A lysine stands out among the leucines, isoleucines and alanines of a mostly helical site on the target, a DUF1016 N-terminal domain-containing protein from Dysosmobacter sp. The binder is a minibinder of 65 residues. Every structure and binding outcome here comes from computational prediction, and none has been measured.

Target sequence: MKQQNIPCAAAQKGEAMNVKKAADYSVMYRKLTEILARNLSQMDEIYAIGKAVSHRPEKGAAVAAAEFLQTNLPDRTGFSPRNVRRMRDFYKVYENDKLLLRLAMKIGWTLNVVIVEAALARDERK

Starting binder sequence: VPVDLSDVSDDELDRLYELARRAFERIRERGRSVSRARRLMRSSFPGARPTEGREAFDAVLAADD

Predicted complex (target, then binder):
Amino acid sequence: MKQQNIPCAAAQKGEAMNVKKAADYSVMYRKLTEILARNLSQMDEIYAIGKAVSHRPEKGAAVAAAEFLQTNLPDRTGFSPRNVRRMRDFYKVYENDKLLLRLAMKIGWTLNVVIVEAALARDERK
Amino acid sequence: VPVDLSDVSDDELDRLYELARRAFERIRERGRSVSRARRLMRSSFPGARPTEGREAFDAVLAADD
């Protein structure tokens, strides 16, 4: 009788399923729905999405938000989990400086991604 | 269309220059190509006033590291 019932196989299956990020995102999804309904400019929408996601500190928040946005805006691109994390980071860089935010709004998303990612990329490098 | 920064203060503008300069320097310190960032940053601030922050920003962008 081989008894390997406690081996790594069960731990691996449990590990693969142990992330259940479902119900905790209801408030975030409602905020995202409101943002989408406002028809904001691109940069205002990015900031608002970043703010909504920033209220959830766990890493699954950006993935959940990205899936939600892609489902609700299938005809748009730019809502990958990485880009949603960039939107959160954009919010964090400018949340305490509305005047600088207005300048950032003028220079567009492409340069802002370069600035924000370079300034905060240490987390992603780990 | 060109970026119009004439309605912002020198202090505000210098904060944006510093943020952009620091981003550029971090890309270079990590050994990554700065060519795209240099082009984007130059095209984003073509008409800005010659502030002290602009001079430092321009110098960093011009350097041949």
């Amino acid at each position: 009788m081989k008894q390997q019932n406690i081996p790594c196989a069960a731990a691996q299956k449990g590990e693969a399923m142990n992330v259940k990020k479902a119900a905790d995102y209801s408030v975030m999804y409602r905020k995202l729905t409101e943002i989408l309904a406002r028809n904001l400019s691109q940069m205002d929408e990015i900031y608002a999405i970043g703010k909504a996601v920033s209220h959830r500190p766990e890493k699954g928040a950006a993935v959940a938000a990205a899936e939600f946005l892609q489902t609700n805006l299938p005809d748009r691109t730019g809502f990958s989990p990485r880009n949603v994390r960039r939107m959160r980071d954009f919010y964090k860089v400018y949340e305490n400086d509305k005047l600088l935010l207005r300048l950032a709004m003028k220079i567009g998303w492409t340069l802002n991604v370069v600035i924000v990612e370079a300034a905060l990329a240490r987390d992603e490098r780990k | 269309v060109p970026v119009d920064l004439s309605d912002v203060s020198d202090d505000e503008l210098d904060r944006l220059y510093e943020l952009a300069r620091r981003a550029f320097e971090r890309i270079r310190e990590r050994g990554r190509s700065v060519s795209r960032a240099r082009r984007l940053m130059r095209s984003s601030f073509p008409g800005a006033r010659p502030t002290e922050g602009r001079e430092a920003f321009d110098a960093v962008l011009a350097a041949d590291d």

Each trial makes one change to the baseline, the best design so far, which at first is the starting binder.

Does R15Y, in the binder's first helix, weaken or strengthen its grip on the target? Prediction: it weakens it. In the baseline, R15 forms a salt bridge with the target's D97. Tyrosine has no positive charge to offer that aspartate, and the variant cannot be placed on the target with confidence. Losing the charge pair is a plausible cause, and R15 stays.

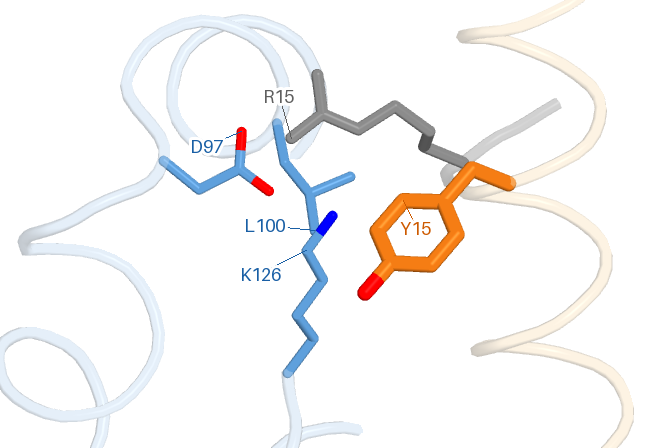
R15Y near the target's D97, L100 and K126, with the old side chain gray, the new one orange and target residues blue. The close-ups each come from a single predicted structure, whose polar contacts are dashed; some don't hold up in repeat predictions, and the text doesn't count them.

Would R15E, at the same position, tighten or loosen the grip? Prediction: loosen it. Glutamate puts a negative charge where arginine pairs with the target's negative D97, and again no reliable binding arrangement emerges. Since the neutral and acidic replacements both fall short, the missing salt bridge is a simpler explanation than repulsion alone.

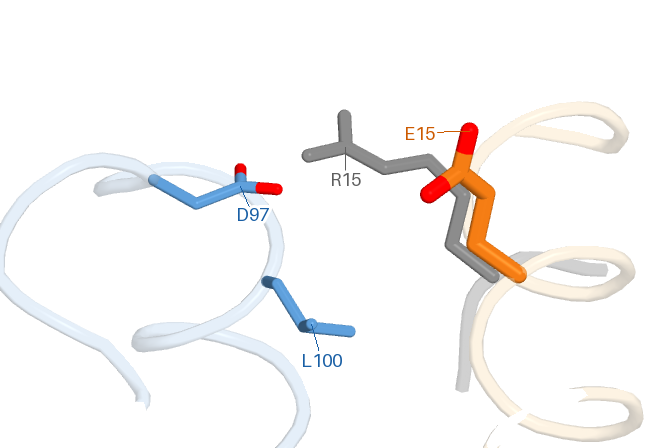
R15E, laid onto the earlier design's pose, with the target's D97 and L100.

Would F45I, in the binder's second helix, count as an affinity-maturing change? Prediction: no, it erodes affinity sharply. F45 rests against the target's I107, whereas the variant has no dependable placement. Isoleucine is also hydrophobic, but it is smaller and branches close to the backbone, so it may lack the reach and flat face of the ring.

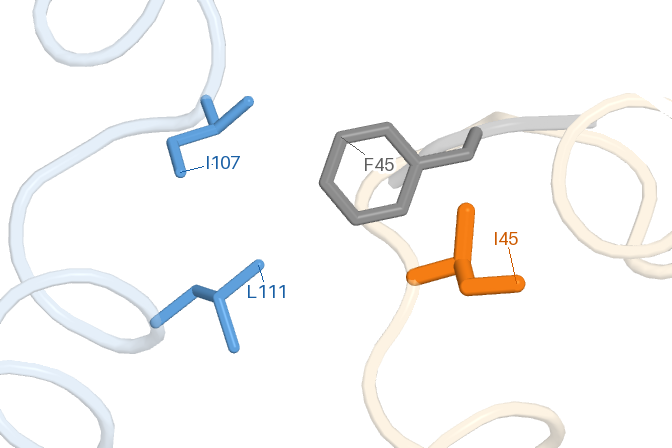
F45I, laid onto the earlier design's pose, with the target's I107 and L111.

How does binding fare with L5R, in the binder's opening loop? Prediction: it is greatly impaired. L5 only grazes the target's L103 and K106, yet with arginine the modelled complex becomes uncertain. A positive charge may be unwelcome beside that lysine, or the leucine may help organize the loop. The starting binder remains the baseline.

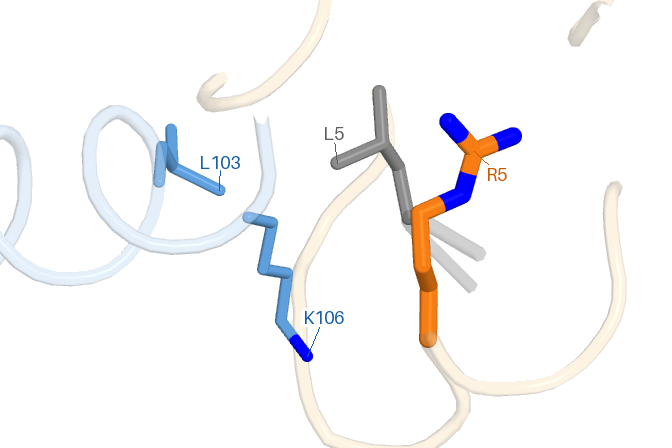
L5R with the target's L103 and K106.

Is the binder's hold weakened or strengthened by S35R, in its second helix? Prediction: strengthened. Neither the serine nor the arginine keeps up any contact with the target, and the differences appear elsewhere. The binder's V3 now meets the target's I107, V8 meets K106 and E12 meets L103, while S44 eases away from I107.

The effect seems indirect, perhaps a small shift in how the binder sits, though the contacts do not reveal its cause. S35R joins the baseline.

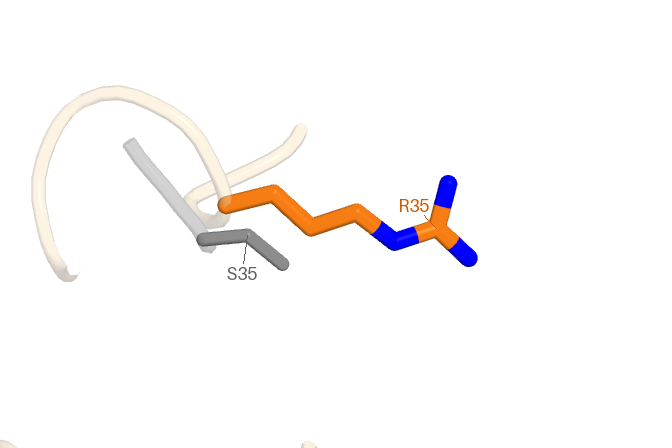
S35R, with no target residue close enough to be drawn.

Would S44T, farther along that helix, make the grip tighter or looser? Prediction: tighter. The serine only brushes the target's I107 and L111, while threonine settles against both. Threonine keeps the hydroxyl and adds a methyl group, which probably fills a little space between these hydrophobic side chains. The baseline now carries S35R and S44T.

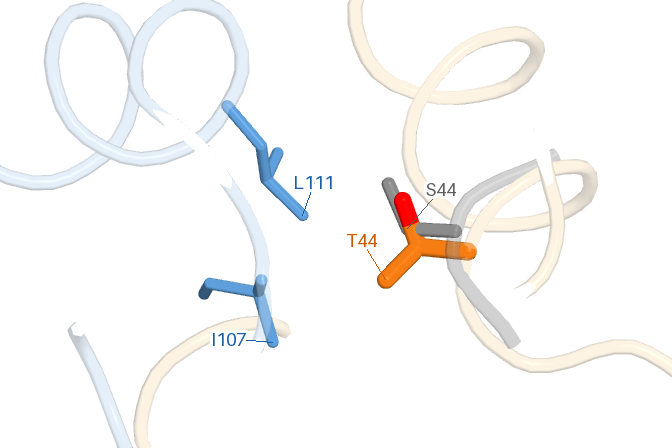
S44T with the target's I107 and L111.

Does A20F, in the binder's first helix, mature affinity? Prediction: no, affinity falls steeply. A20 makes only glancing contact with the target's I115, and the phenylalanine variant finds no convincing fit. A light contact need not mean there is a cavity to fill. The ring is probably too large for the space, so alanine stays.

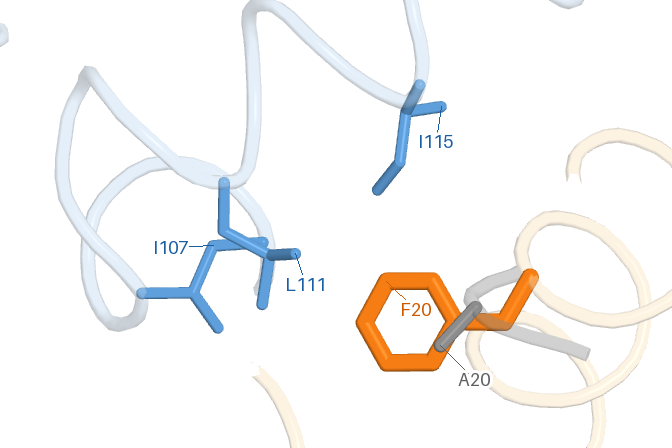
A20F with the target's I107, L111 and I115.

What is the binding outcome of R30Y, later in the same helix? Prediction: severely impaired binding. In the baseline, R30 hydrogen-bonds to the backbone of the target's A118 and lies against A121. With tyrosine, the binder's position is unresolved. Arginine's flexible chain and hydrogen-bond donors may suit this spot in a way that a rigid ring cannot copy.

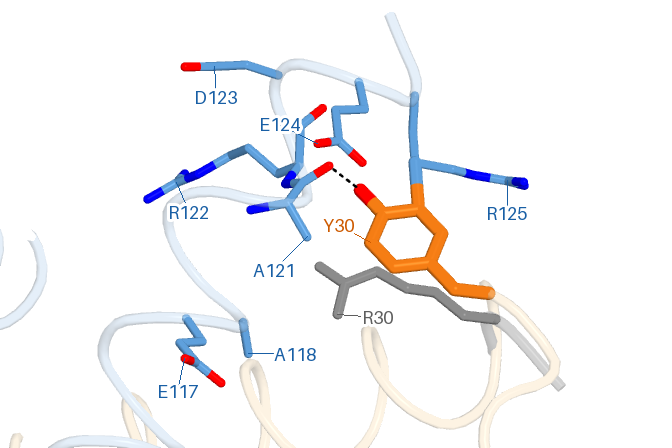
R30Y with the target's E117, A118 and the stretch from A121 to R125.

Can you tell whether A23T, also in the first helix, weakens or strengthens the grip? Prediction: it weakens it greatly. A23 nestles against the target's I115, and threonine leaves the complex without a trustworthy arrangement. Its branch and hydroxyl may crowd a close hydrophobic fit, and it favors helices less than alanine does. Even a modest enlargement is therefore set aside here.

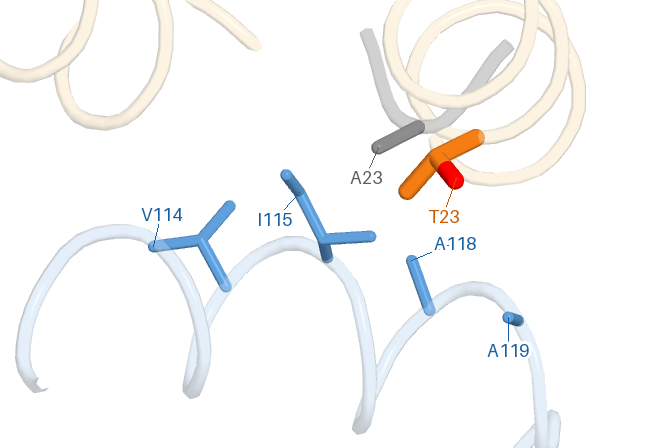
A23T with the target's V114, I115, A118 and A119.

Would E12Y, early in the first helix, tighten or loosen the hold? Prediction: loosen it a great deal. E12 leans on the target's L103, presumably through the carbon portion of its side chain. Tyrosine might seem a natural partner for leucine, but the variant cannot be positioned reliably. The old contact does not settle whether added bulk or lost charge is responsible.

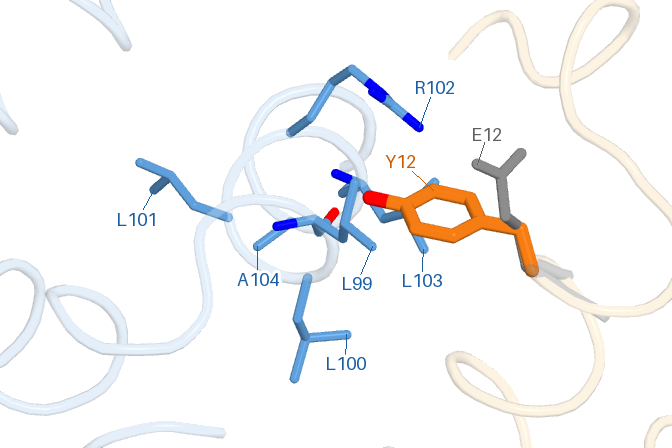
E12Y, laid onto the earlier design's pose, with the target's L99 through A104.

Would V3W, in the binder's opening loop, be considered affinity-maturing? Prediction: no, it erodes affinity heavily. V3 touches the target's I107. Tryptophan keeps that contact, also lies against K106 and forms a hydrogen bond to the lysine's backbone. These additions do not explain the decline, and they show that a richer set of contacts need not make a better design. Valine stays.

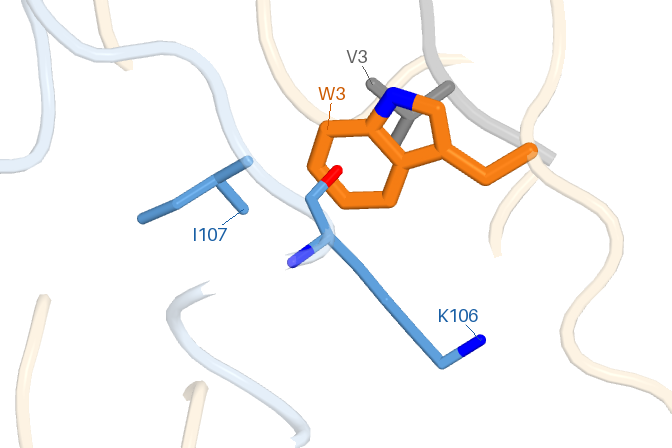
V3W with the target's K106 and I107.

How would you characterise binding after R22L, in the binder's first helix? Prediction: badly impaired. Neither residue has a lasting contact with the target. Elsewhere, the binder's V8 loses touch with the target's K106, and R30 loses its hydrogen bond to the A118 backbone. The arginine may support the binder's own shape, with consequences some distance away.

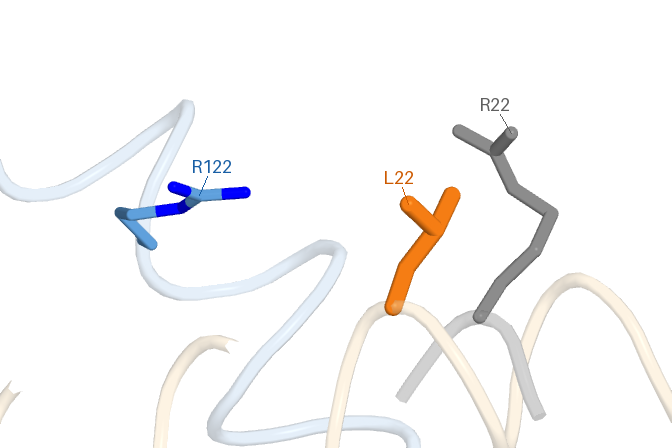
R22L with the target's R122.

Does R22Q, at that same position, leave the grip weaker or stronger? Prediction: much weaker. Glutamine likewise forms no persistent target contact, and the bond from the binder's R30 to the target's A118 again disappears. A polar replacement fares poorly just as a hydrophobic one does, which suggests that arginine's charge or length matters, though the contacts leave the mechanism open. R22 is kept.

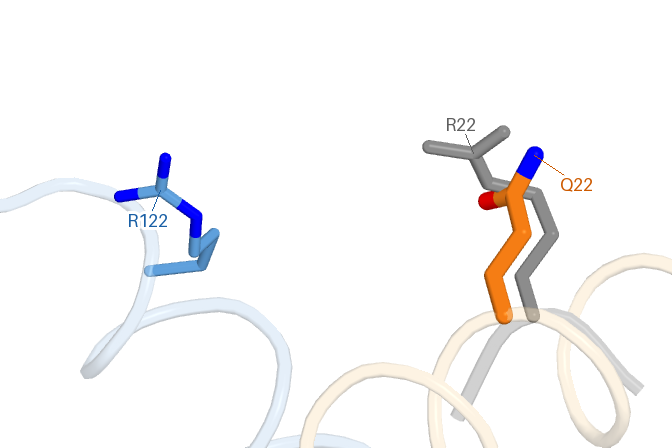
R22Q with the target's R122.

Would P46A, in the loop after the binder's second helix, tighten or loosen the grip? Prediction: tighten it. Neither proline nor alanine engages the target steadily, so the contacts offer no explanation. Removing proline frees the backbone and restores an amide hydrogen, which might help the neighboring T44 and F45 settle. P46A joins S35R and S44T in the baseline.

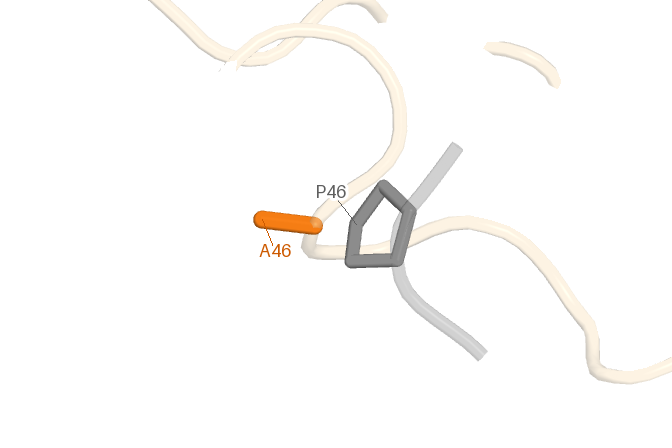
P46A, with no target residue close enough to be drawn.

Is L40F, in the binder's second helix, an affinity-maturing change? Prediction: no, affinity drops sharply. L40 fits against the target's T110 and L111, while phenylalanine gives up both and meets V114 instead. The binder's L5 also loses contact with the target's K106. The larger ring apparently cannot occupy leucine's place and may disturb the wider fit, so leucine stays.

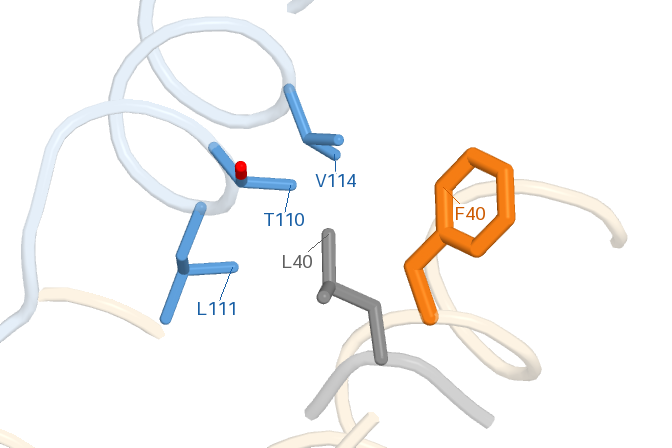
L40F with the target's T110, L111 and V114.

What becomes of binding with R26N, in the binder's first helix? Prediction: it is essentially unchanged. R26 hydrogen-bonds to the backbone of the target's A118 and rests against A118 and R122, but it also brings its positive charge close to R122 and R125. Asparagine retains only the side-by-side contact with A118, and the binder's I27 loses touch with that alanine. Relief from repulsion may offset the lost contacts. The baseline keeps R26.

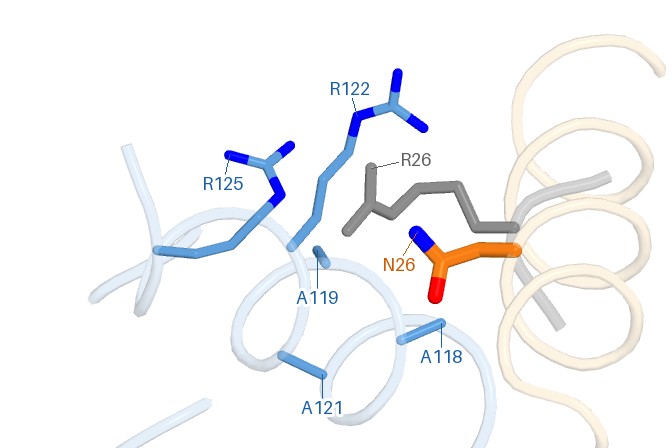
R26N with the target's A118, A119, A121, R122 and R125.

The best design overall carries S35R, S44T and P46A. It is predicted to bind far better than the starting binder, and its interface is modelled with confidence.

Final binder sequence: VPVDLSDVSDDELDRLYELARRAFERIRERGRSVRRARRLMRSTFAGARPTEGREAFDAVLAADD

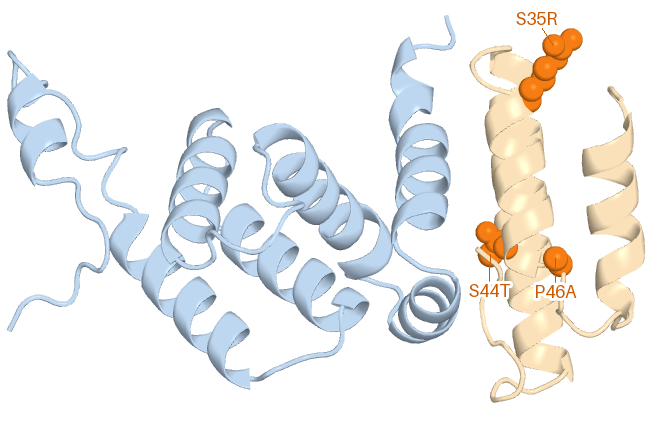
The whole final complex, with the target pale blue, the binder pale orange and the side chains that differ from the start shown as orange spheres.

The predictions favor a binder that covers the target's hydrophobic L100, L103, I107, L111 and I115 with closely sized side chains. On the binder's first helix, L16 and L19 supply that surface, with E12 beside the target's L103 and small alanines preferred at positions 20 and 23. On the second, L40, M41, T44 and F45 gather around the target's T110, L111 and I107. Leucine is favored at 40, threonine at 44 and an aromatic ring at 45. L16, L19 and M41 are untested, so their roles rest on the modelled contacts alone.

Around this core, the predictions favor keeping the binder's V3, L5 and V8 against the target's K106 and I107, with the acidic D7 paired to the lysine. Arginine is preferred at binder position 15, which pairs with the target's D97 in the starting model, and at 30, which lies against A121 in the final one. Position 26 tolerates arginine or asparagine. Without steady contact of their own, R22, R35 and A46 are favored too.

The changes to avoid, by these predictions, are large aromatic replacements at binder positions 3, 12, 15, 20, 30 and 40, arginine at 5, threonine at 23, isoleucine at 45, and loss of the positive charge at 15 or 22.